# Shaping a minibinder for a PhiE125 gp8 family protein

The target is a PhiE125 gp8 family phage protein from Sphingomonas, and the sequence used may represent one domain of it.

Target sequence: MAITIRATAPLDAGAVLPDALVAQQLRRDSDDDMALVNSHRLAALRWIEKHVAVSLQRRGWMVRLDGFSAMLRLPVSPVATVDKVTYLDGFGAAIDAAGLWRLSDNLLVPGPAQVWPATLVGPGAVTIEFTAGYVDVRNEAPNLTTSALMMIQHLYDGGNLDALPPAIGMLLDLDRVPVMG

Starting binder, 73 residues: SAFTFADFEALLDEVPDIAVGFINLGDRPAVSVTVPKDDDEDGDEWVIYEMSIADLTDDELEEVREEYRRTFR

The two are predicted to dock like this:
């Protein structure tokens, strides 16, 4: 099943990873090239969100699905709340699924004694608006912060995002689901 | 309807900017495959496909691991 996802608010890169911390990482003494450094910071943070499936800043997210399933995994963690679940009925009318669901960790499941309703056949029949992300990623997941700073350094030194140093991969695996074998 | 390893290989051939991750679907290990959404001019939407690791052969899983490792060289 394909899942379409976006954040409903932009990532505030400076709030997540302050200028002073980036400057310290790069050992910079001046404000020269701040536009380039800011571009690298945003690229690193967005790369981590995409590849690790995390939200680095607590904010709104929206997913669209073609239909309900027995367990719906919300694809960005940590999940704080589900704010609204809407589906299109067989006539294409938007219906609020309030009272039909409950959140169990990052899984959206039917509530007690509930079943998922029938939906319009077609893409995007189910929309889930939820809030996910760290309140303070520097304190809650410092390995992600360290990874981001190392990625910024890598980009600053002329590297690119498709050839990252292995040390970054090792840091990112600490916040992923354990790999078997 | 289910996303298969053959679908994954087709995406590798078709999409230059693919992200591979390892996740759990409940208590079962799975692979997530994330690609940019077609027709998204702003570049802020993604499509995520999921496949259970139990559905992969050992050789198929190793190909997934190699794609994951390609980023970290």
């Amino acid at each position: 099943m394909a899942i379409t996802i976006r954040a409903t608010a932009p990532l505030d890169a400076g709030a997540v990873l302050p200028d002073a911390l980036v400057a310290q990482q790069l050992r910079r003494d001046s404000d020269d090239d701040m536009a380039l450094v800011n571009s690298h910071r945003l690229a690193a943070l967005r790369w981590i969100e995409k590849h690790v499936a995390v939200s680095l800043q607590r904010r709104g997210w929206m997913v669209r699905l073609d239909g309900f399933s027995a367990m719906l995994r919300l694809p960005v963690s940590p999940v704080a709340t589900v704010d609204k679940v809407t589906y299109l009925d067989g006539f294409g009318a938007a219906i609020d699924a309030a009272g039909l669901w409950r959140l169990s960790d990052n899984l959206l499941v039917p509530g007690p004694a509930q079943v998922w309703p029938a939906t319009l056949v077609g893409p995007g029949a189910v929309t889930i608006e939820f809030t996910a992300g760290y309140v303070d990623v520097r304190n809650e997941a410092p390995n992600l912060t360290t990874s981001a700073l190392m990625m910024i350094q890598h980009l600053y030194d002329g590297g690119n995002l498709d050839a990252l140093p292995p040390a970054i991969g090792m840091l990112l695996d600490l916040d992923r689901v354990p790999v078997m074998g | 309807s289910a996303f298969t390893f053959a679908d994954f290989e087709a995406l590798l051939d078709e999409v230059p900017d693919i992200a591979v991750g390892f996740i759990n679907l409940g208590d079962r290990p799975a692979v997530s495959v994330t690609v940019p959404k077609d027709d998204d001019e702003d570049g802020d939407e993604w499509v995520i496909y999921e496949m259970s690791i139990a559905d992969l052969t050992d050789d198929e899983l190793e190909e997934v691991r190699e794609e994951y490792r390609r980023t970290f060289r």

The site included the target's N-terminal strand (I3 to A7), a helix bearing R46, W47, K50 and H51, a loop carrying R73, and the C-terminal stretch from L161 to M180. The starting binder paired its third strand with that target strand and laid its tail against target W47 and L164.

All structures and binding effects here came from calculation, not experiment. Each trial mutated the parent, meaning the best binder up to that point.

## Trial 1

E45D/E50L/F72W was predicted to weaken binding, and the parent stayed. Leucine at binder position 50 gained a backbone hydrogen bond to target M1 but gave up the salt bridge to target R73. In the tail, tryptophan reached target H51 while losing L164, I168 and G169, and the shorter D45 lost target T4. The missing charge pair and altered tail fit were both plausible costs.

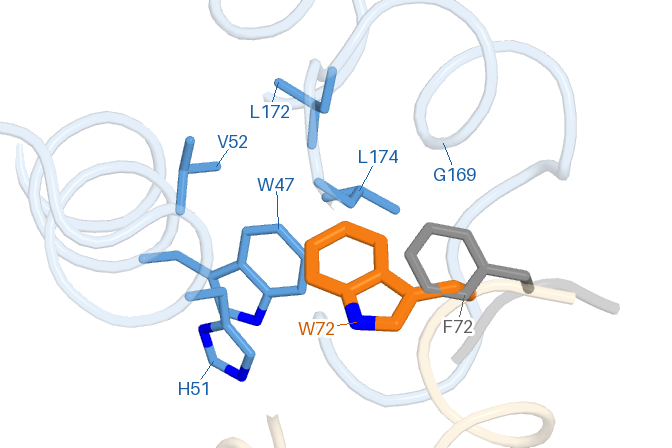
F72W near target W47, H51 and L172, with the old binder laid onto the new pose (old side chain gray, new orange, target residues blue). The close-ups each come from a single predicted structure, whose polar contacts are dashed; the text goes by what most predictions agree on, which may be fewer bonds.

## Trial 2

T71H/F72Y was predicted to improve binding and became the parent. Histidine kept the threonine's backbone hydrogen bond to target L164, and added contact with target H51 and a hydrogen bond to the L161 backbone. Tyrosine stayed against target W47, L164 and G169, trading I168 and L172 for a hydrogen bond to R176. Either ring could have helped by combining packing with a polar contact.

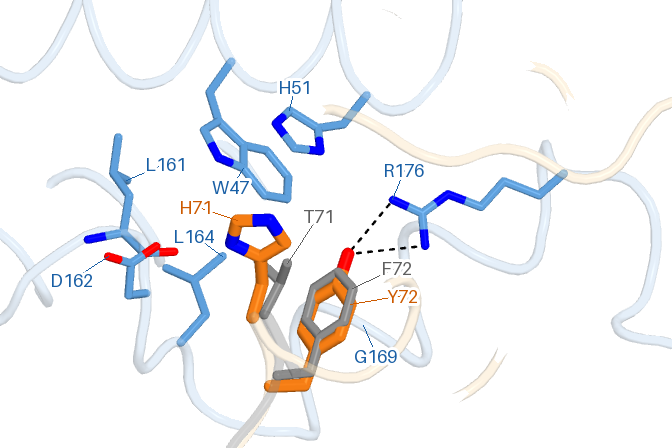
T71H and F72Y among target W47, H51, L161, L164 and R176.

## Trial 3

A19P/P36I/R65P was predicted to be severely damaging and was discarded. The binder could not be placed reliably, so its new contacts were unknown. Binder A19 had rested against target K50 and H51 from the first strand, while R65, in the second helix, had hydrogen-bonded to the target M180 backbone. Proline lacks an amide hydrogen and may have disrupted either element.

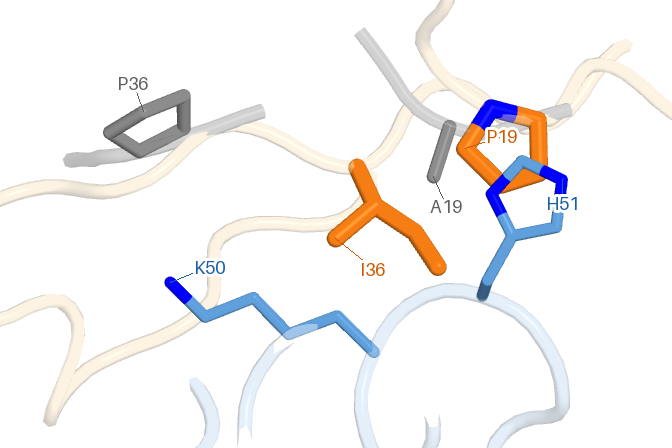
A19P and P36I with target K50 and H51.

## Trial 4

F22E/E50W/H71Y was far inferior by the score, leaving the parent in place. Glutamate only grazed the hydrophobic stretch where binder F22 had met target V177 and V179. Tryptophan covered target M1 to I3 at the expense of the R73 salt bridge. Tyrosine at 71 lost the histidine's contacts and touched G169 instead, while its neighbor Y72 left target W47 and L164, suggesting a dislodged tail.

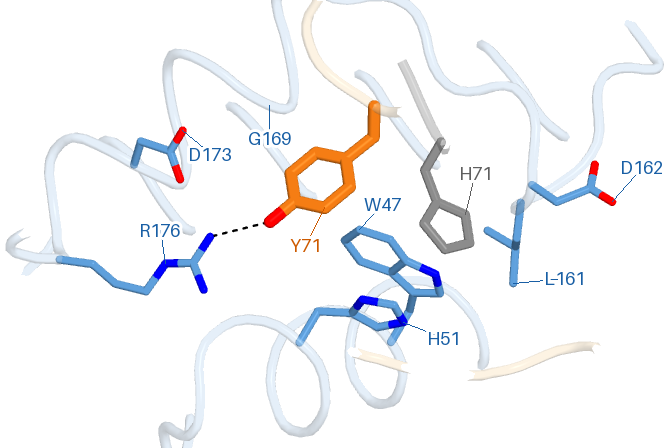
H71Y with target W47, H51, L161 and G169.

## Trial 5

F22E/N24G/R70E was predicted to bind worse and was not kept. Binder E22 exchanged the two target valines for P178, and the charge reversal at helix position 70 removed a salt bridge to target D162. The pose shifted, giving binder L25 a backbone hydrogen bond to target R73 but pulling A19 off target K50. That rearrangement made individual effects hard to separate.

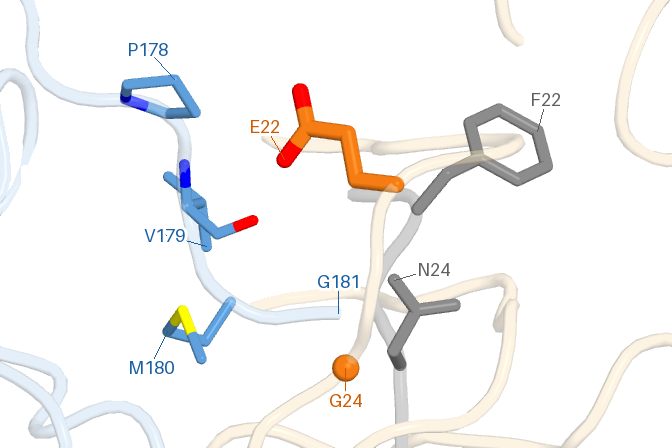
F22E and N24G near target P178, V179 and M180, with the old binder laid onto the new pose.

## Trial 6

T34S/E50S was predicted to impair binding greatly, so the parent stood. Serine at 34, in the second strand, still touched target K50. Serine at 50, short and uncharged, lost the salt bridge to target R73 with nothing in return. Binder W46 also lost contact with target E49 and K50, so the cost may have spread along the third strand.

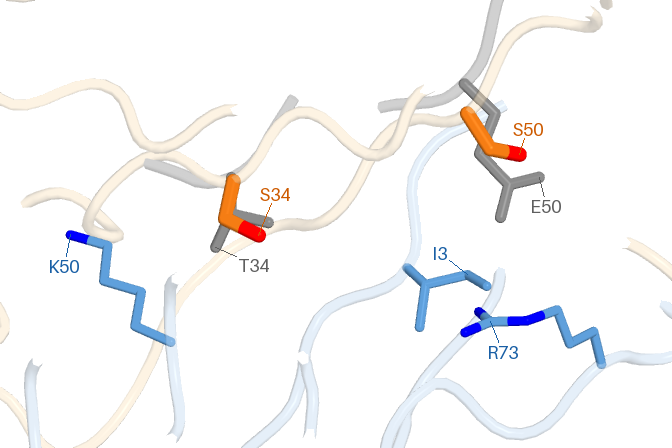
T34S and E50S with target I3, K50 and R73.

## Trial 7

With A19T/Y49D, binding was predicted to weaken sharply, and the variant was dropped. No dependable complex emerged. A branched threonine may have crowded target K50 and H51, where alanine had fitted. Alternatively, replacing the tyrosine beside target A2 with aspartate, a poor strand former, may have unsettled the binder's pairing strand.

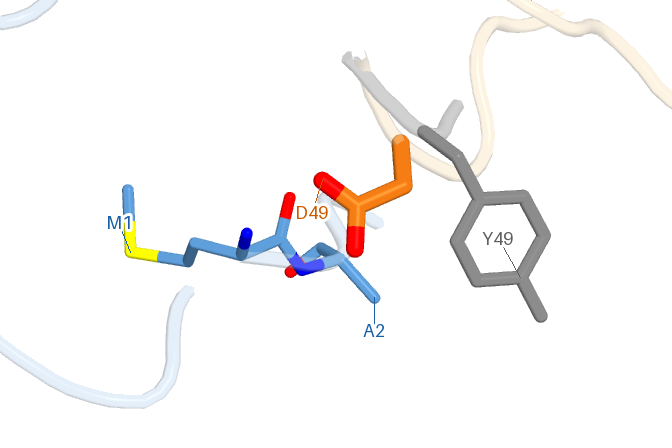
Y49D beside target M1 and A2, with the variant laid onto the earlier design's pose.

## Trial 8

W46Y/Y49F/Y72K was predicted to bind far worse and was set aside. Again the binder's position was uncertain. Binder W46 had paired with the target I5 backbone while its broad indole met I5, E49, K50 and W61, a span tyrosine might not fill. Lysine also replaced the tail ring that had lain against target W47 and L164, offering a second possible cause.

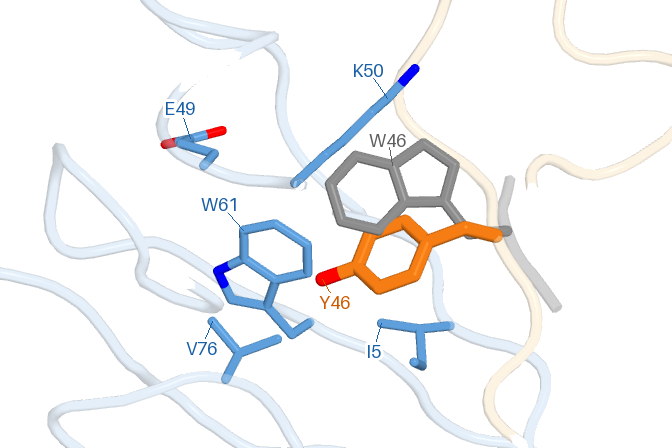
W46Y among target I5, E49, K50 and W61.

## Trial 9

The score rated P29T/K37F far inferior, and neither mutation was retained. Threonine, in the second strand, gained contact with target V179. Phenylalanine did not replace the contact that the loop lysine had made with target T4, and binder R65 lost its hydrogen bond to the target M180 backbone. These modest changes did not explain so large a decline.

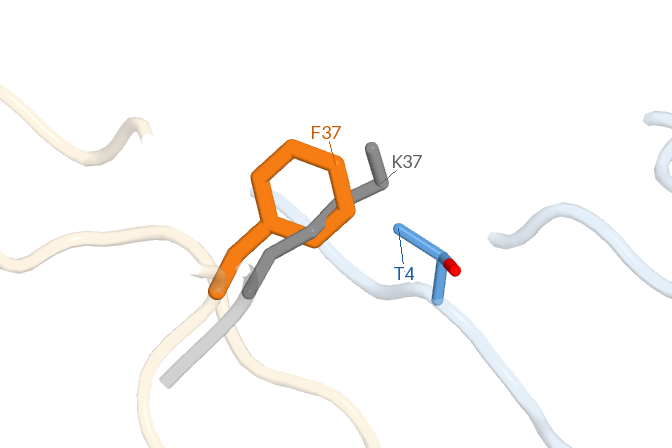
K37F beside target T4.

## Trial 10

F22V/Y72K was predicted to weaken binding greatly, and the parent remained. Valine preserved hydrophobic contact, touching target V177 and M180. Lysine, however, merely brushed G169, abandoning the tyrosine's contacts with target W47, L164 and R176. The binder's terminal R73 lost its backbone hydrogen bond to target L164 as well. A flexible, charged chain probably made a poor anchor on this largely nonpolar patch.

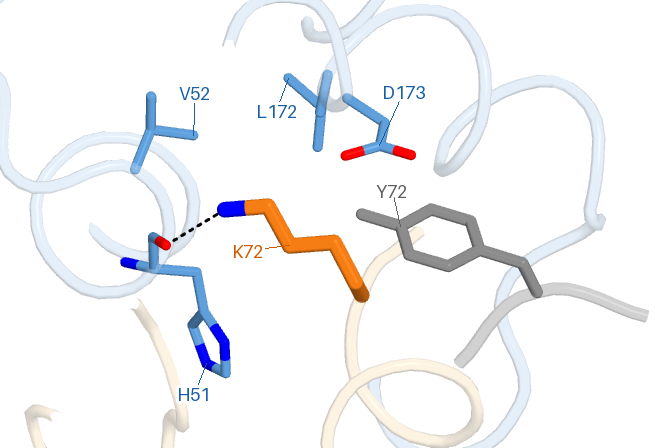
Y72K with target H51, V52, L172 and D173, the old binder laid onto the new pose.

## Trial 11

P36N/I48V/Y72F was predicted to be advantageous and became the new parent. Asparagine hydrogen-bonded to target K50, which proline had scarcely reached. Valine lost contact with target I5 but preserved the strand pairing with I3 and contact with P75. The restored phenylalanine gave up the hydrogen bond to target R176 and regained I168. The tyrosine hydroxyl was therefore dispensable in this combination, though no mutation could be credited alone.

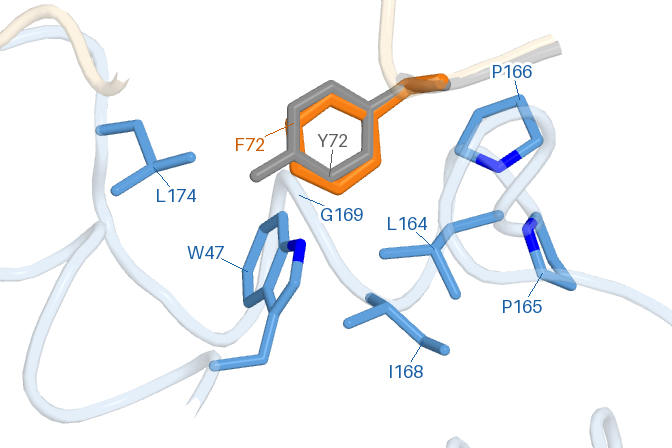
Y72F among target W47, L164, I168 and G169.

## Trial 12

E41P/D44Q/Y68R was superior by the score and took over as parent. Tyrosine at 68, in the second helix, had no stable target contact by this stage, whereas arginine lay against target L174 and hydrogen-bonded to its backbone. That was the clearest gain. P41 and Q44 made little or no contact, but could have contributed by stiffening their loop or reducing its negative charge.

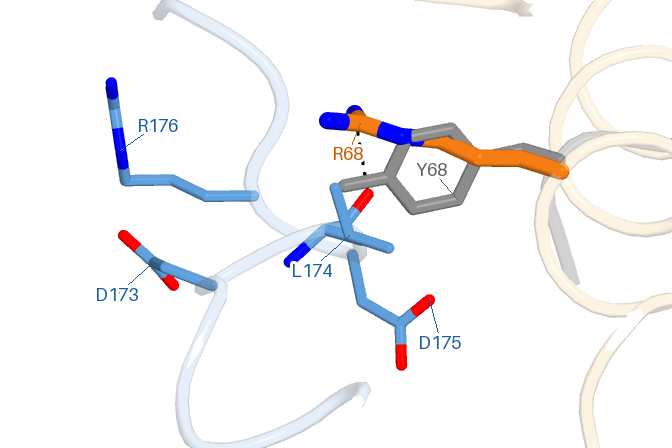
Y68R beside target D173, L174, D175 and R176.

## Trial 13

E50D/R73Q was predicted to be tolerated, with essentially no change, so the parent was kept. Aspartate maintained the salt bridge to target R73 despite its shorter reach. Glutamine at the binder's C-terminus retained the backbone hydrogen bond to target L164 and touched A163. Charge at 50 and backbone position at 73 apparently mattered more than the exact side chains.

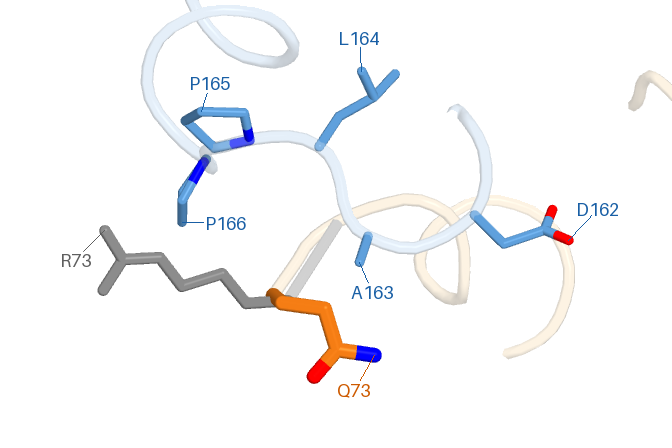
R73Q near target D162, A163 and L164.

## Trial 14

E45Y/E50Q/H71K was predicted to impair binding and was not adopted. Tyrosine touched target I5 and R6, but the loop's salt bridge to R6 disappeared. Glutamine, similar in size to glutamate but neutral, lost the bridge to target R73. Lysine retained target H51 and L164 while losing the histidine's contacts with W47, D162 and A163. New contacts from binder Q44 evidently did not compensate.

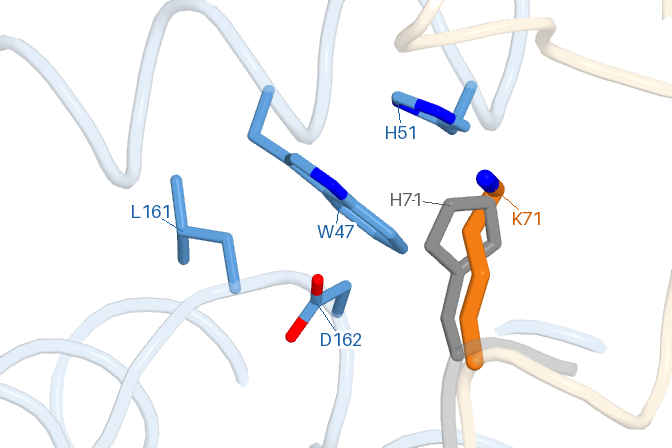
H71K with target W47, H51, L161 and D162.

## Trial 15

Binding was predicted to be much worse with R28Y/K37G/E45L, which was rejected. Tyrosine made only glancing contact with target M180. Glycine removed the contact with target T4 and may have loosened its loop, while leucine stayed beside target R6 without being able to pair with its charge. Binder D17 also lost a hydrogen bond to target H51.

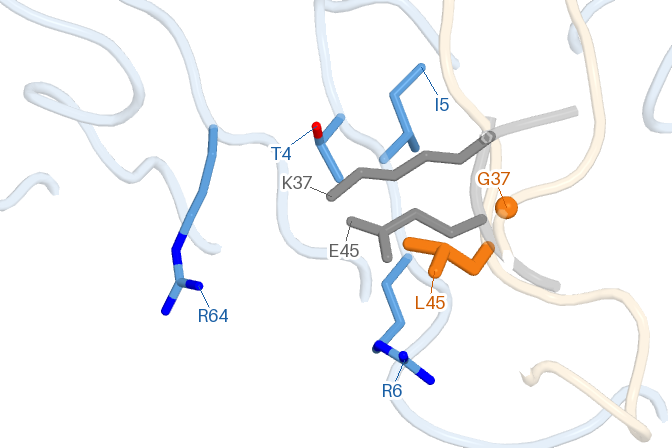
K37G and E45L along target T4, I5 and R6.

## Trial 16

D27T/Q44E/E50I was predicted to be highly damaging, and the parent held. Threonine hardly reached target G181. Glutamate at 44 formed a new salt bridge to target R46, while isoleucine at 50 forfeited the one to target R73. The two charge pairs may not have been interchangeable, although the contacts alone did not account for the size of the loss.

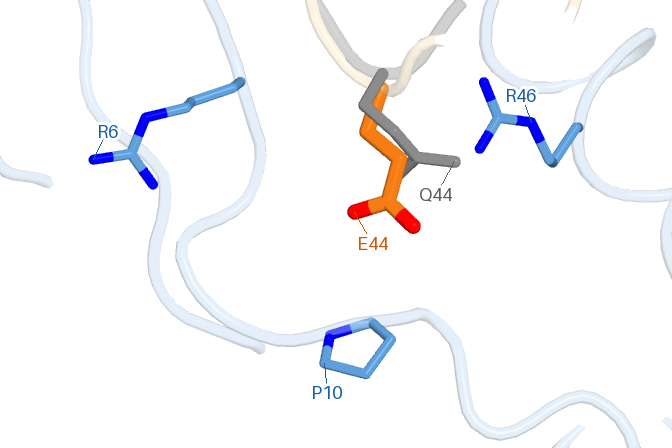
Q44E with target R6, P10 and R46.

## Trial 17

I23L/E45R/F72N was predicted to impair binding severely and was not carried forward. Arginine at 45 faced target R6, turning an attraction into a likely repulsion. Asparagine hydrogen-bonded to target G169 and D175 but surrendered the phenylalanine's packing against L164, P166, I168 and L174. Leucine at 23 lost contact with target R73, and the salt bridge from binder E50 also broke.

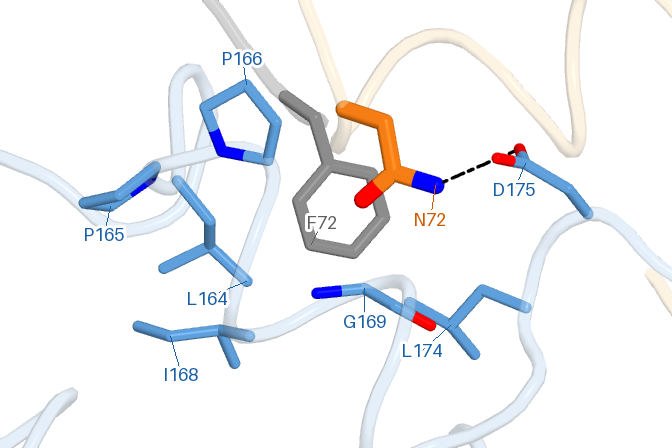
F72N among target L164, P166, I168, G169 and D175.

## The final design

The best design came from trial 12. It carried P36N/E41P/D44Q/I48V/Y68R/T71H relative to the start and was predicted to bind far better, with a confidently modelled interface.

Final sequence: SAFTFADFEALLDEVPDIAVGFINLGDRPAVSVTVNKDDDPDGQEWVVYEMSIADLTDDELEEVREERRRHFR

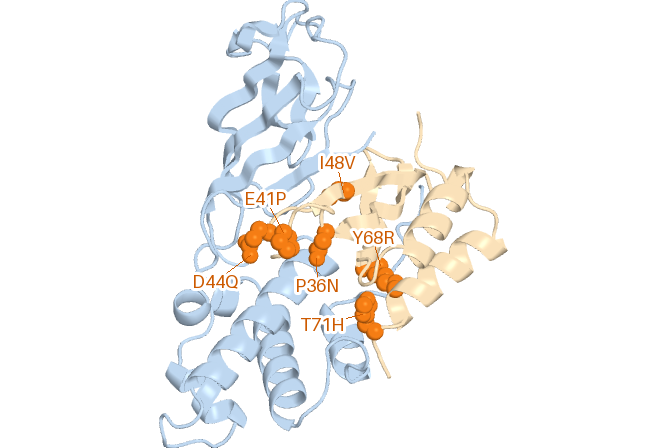
The final complex, with the target pale blue, the binder pale orange and side chains that differ from the start as orange spheres.

## What this target wants

Because mutations always came in groups, these preferences are inferences. The predictions favored a binder strand paired with target I3 and I5, carrying a broad aromatic at 46 and a branched hydrophobic residue at 48. Acids flanked this pairing, with binder E45 facing target R6 and glutamate or aspartate at 50 facing target R73. Every variant that removed either charge fared worse.

Around target K50 and H51, the best model used a small A19 and hydrogen bonds from binder D17 and N36. Hydrophobic F22 met target V177, and binder R68 reached the target L174 backbone. In the tail, the predictions favored histidine at 71 against target W47 and H51, phenylalanine or tyrosine at 72 against target L164 and G169, and backbone hydrogen bonds to L164.

The predictions argued against lysine, asparagine or the bulkier tryptophan at binder position 72, glutamate at 22, proline within the first strand or second helix, and a positive charge facing target R6.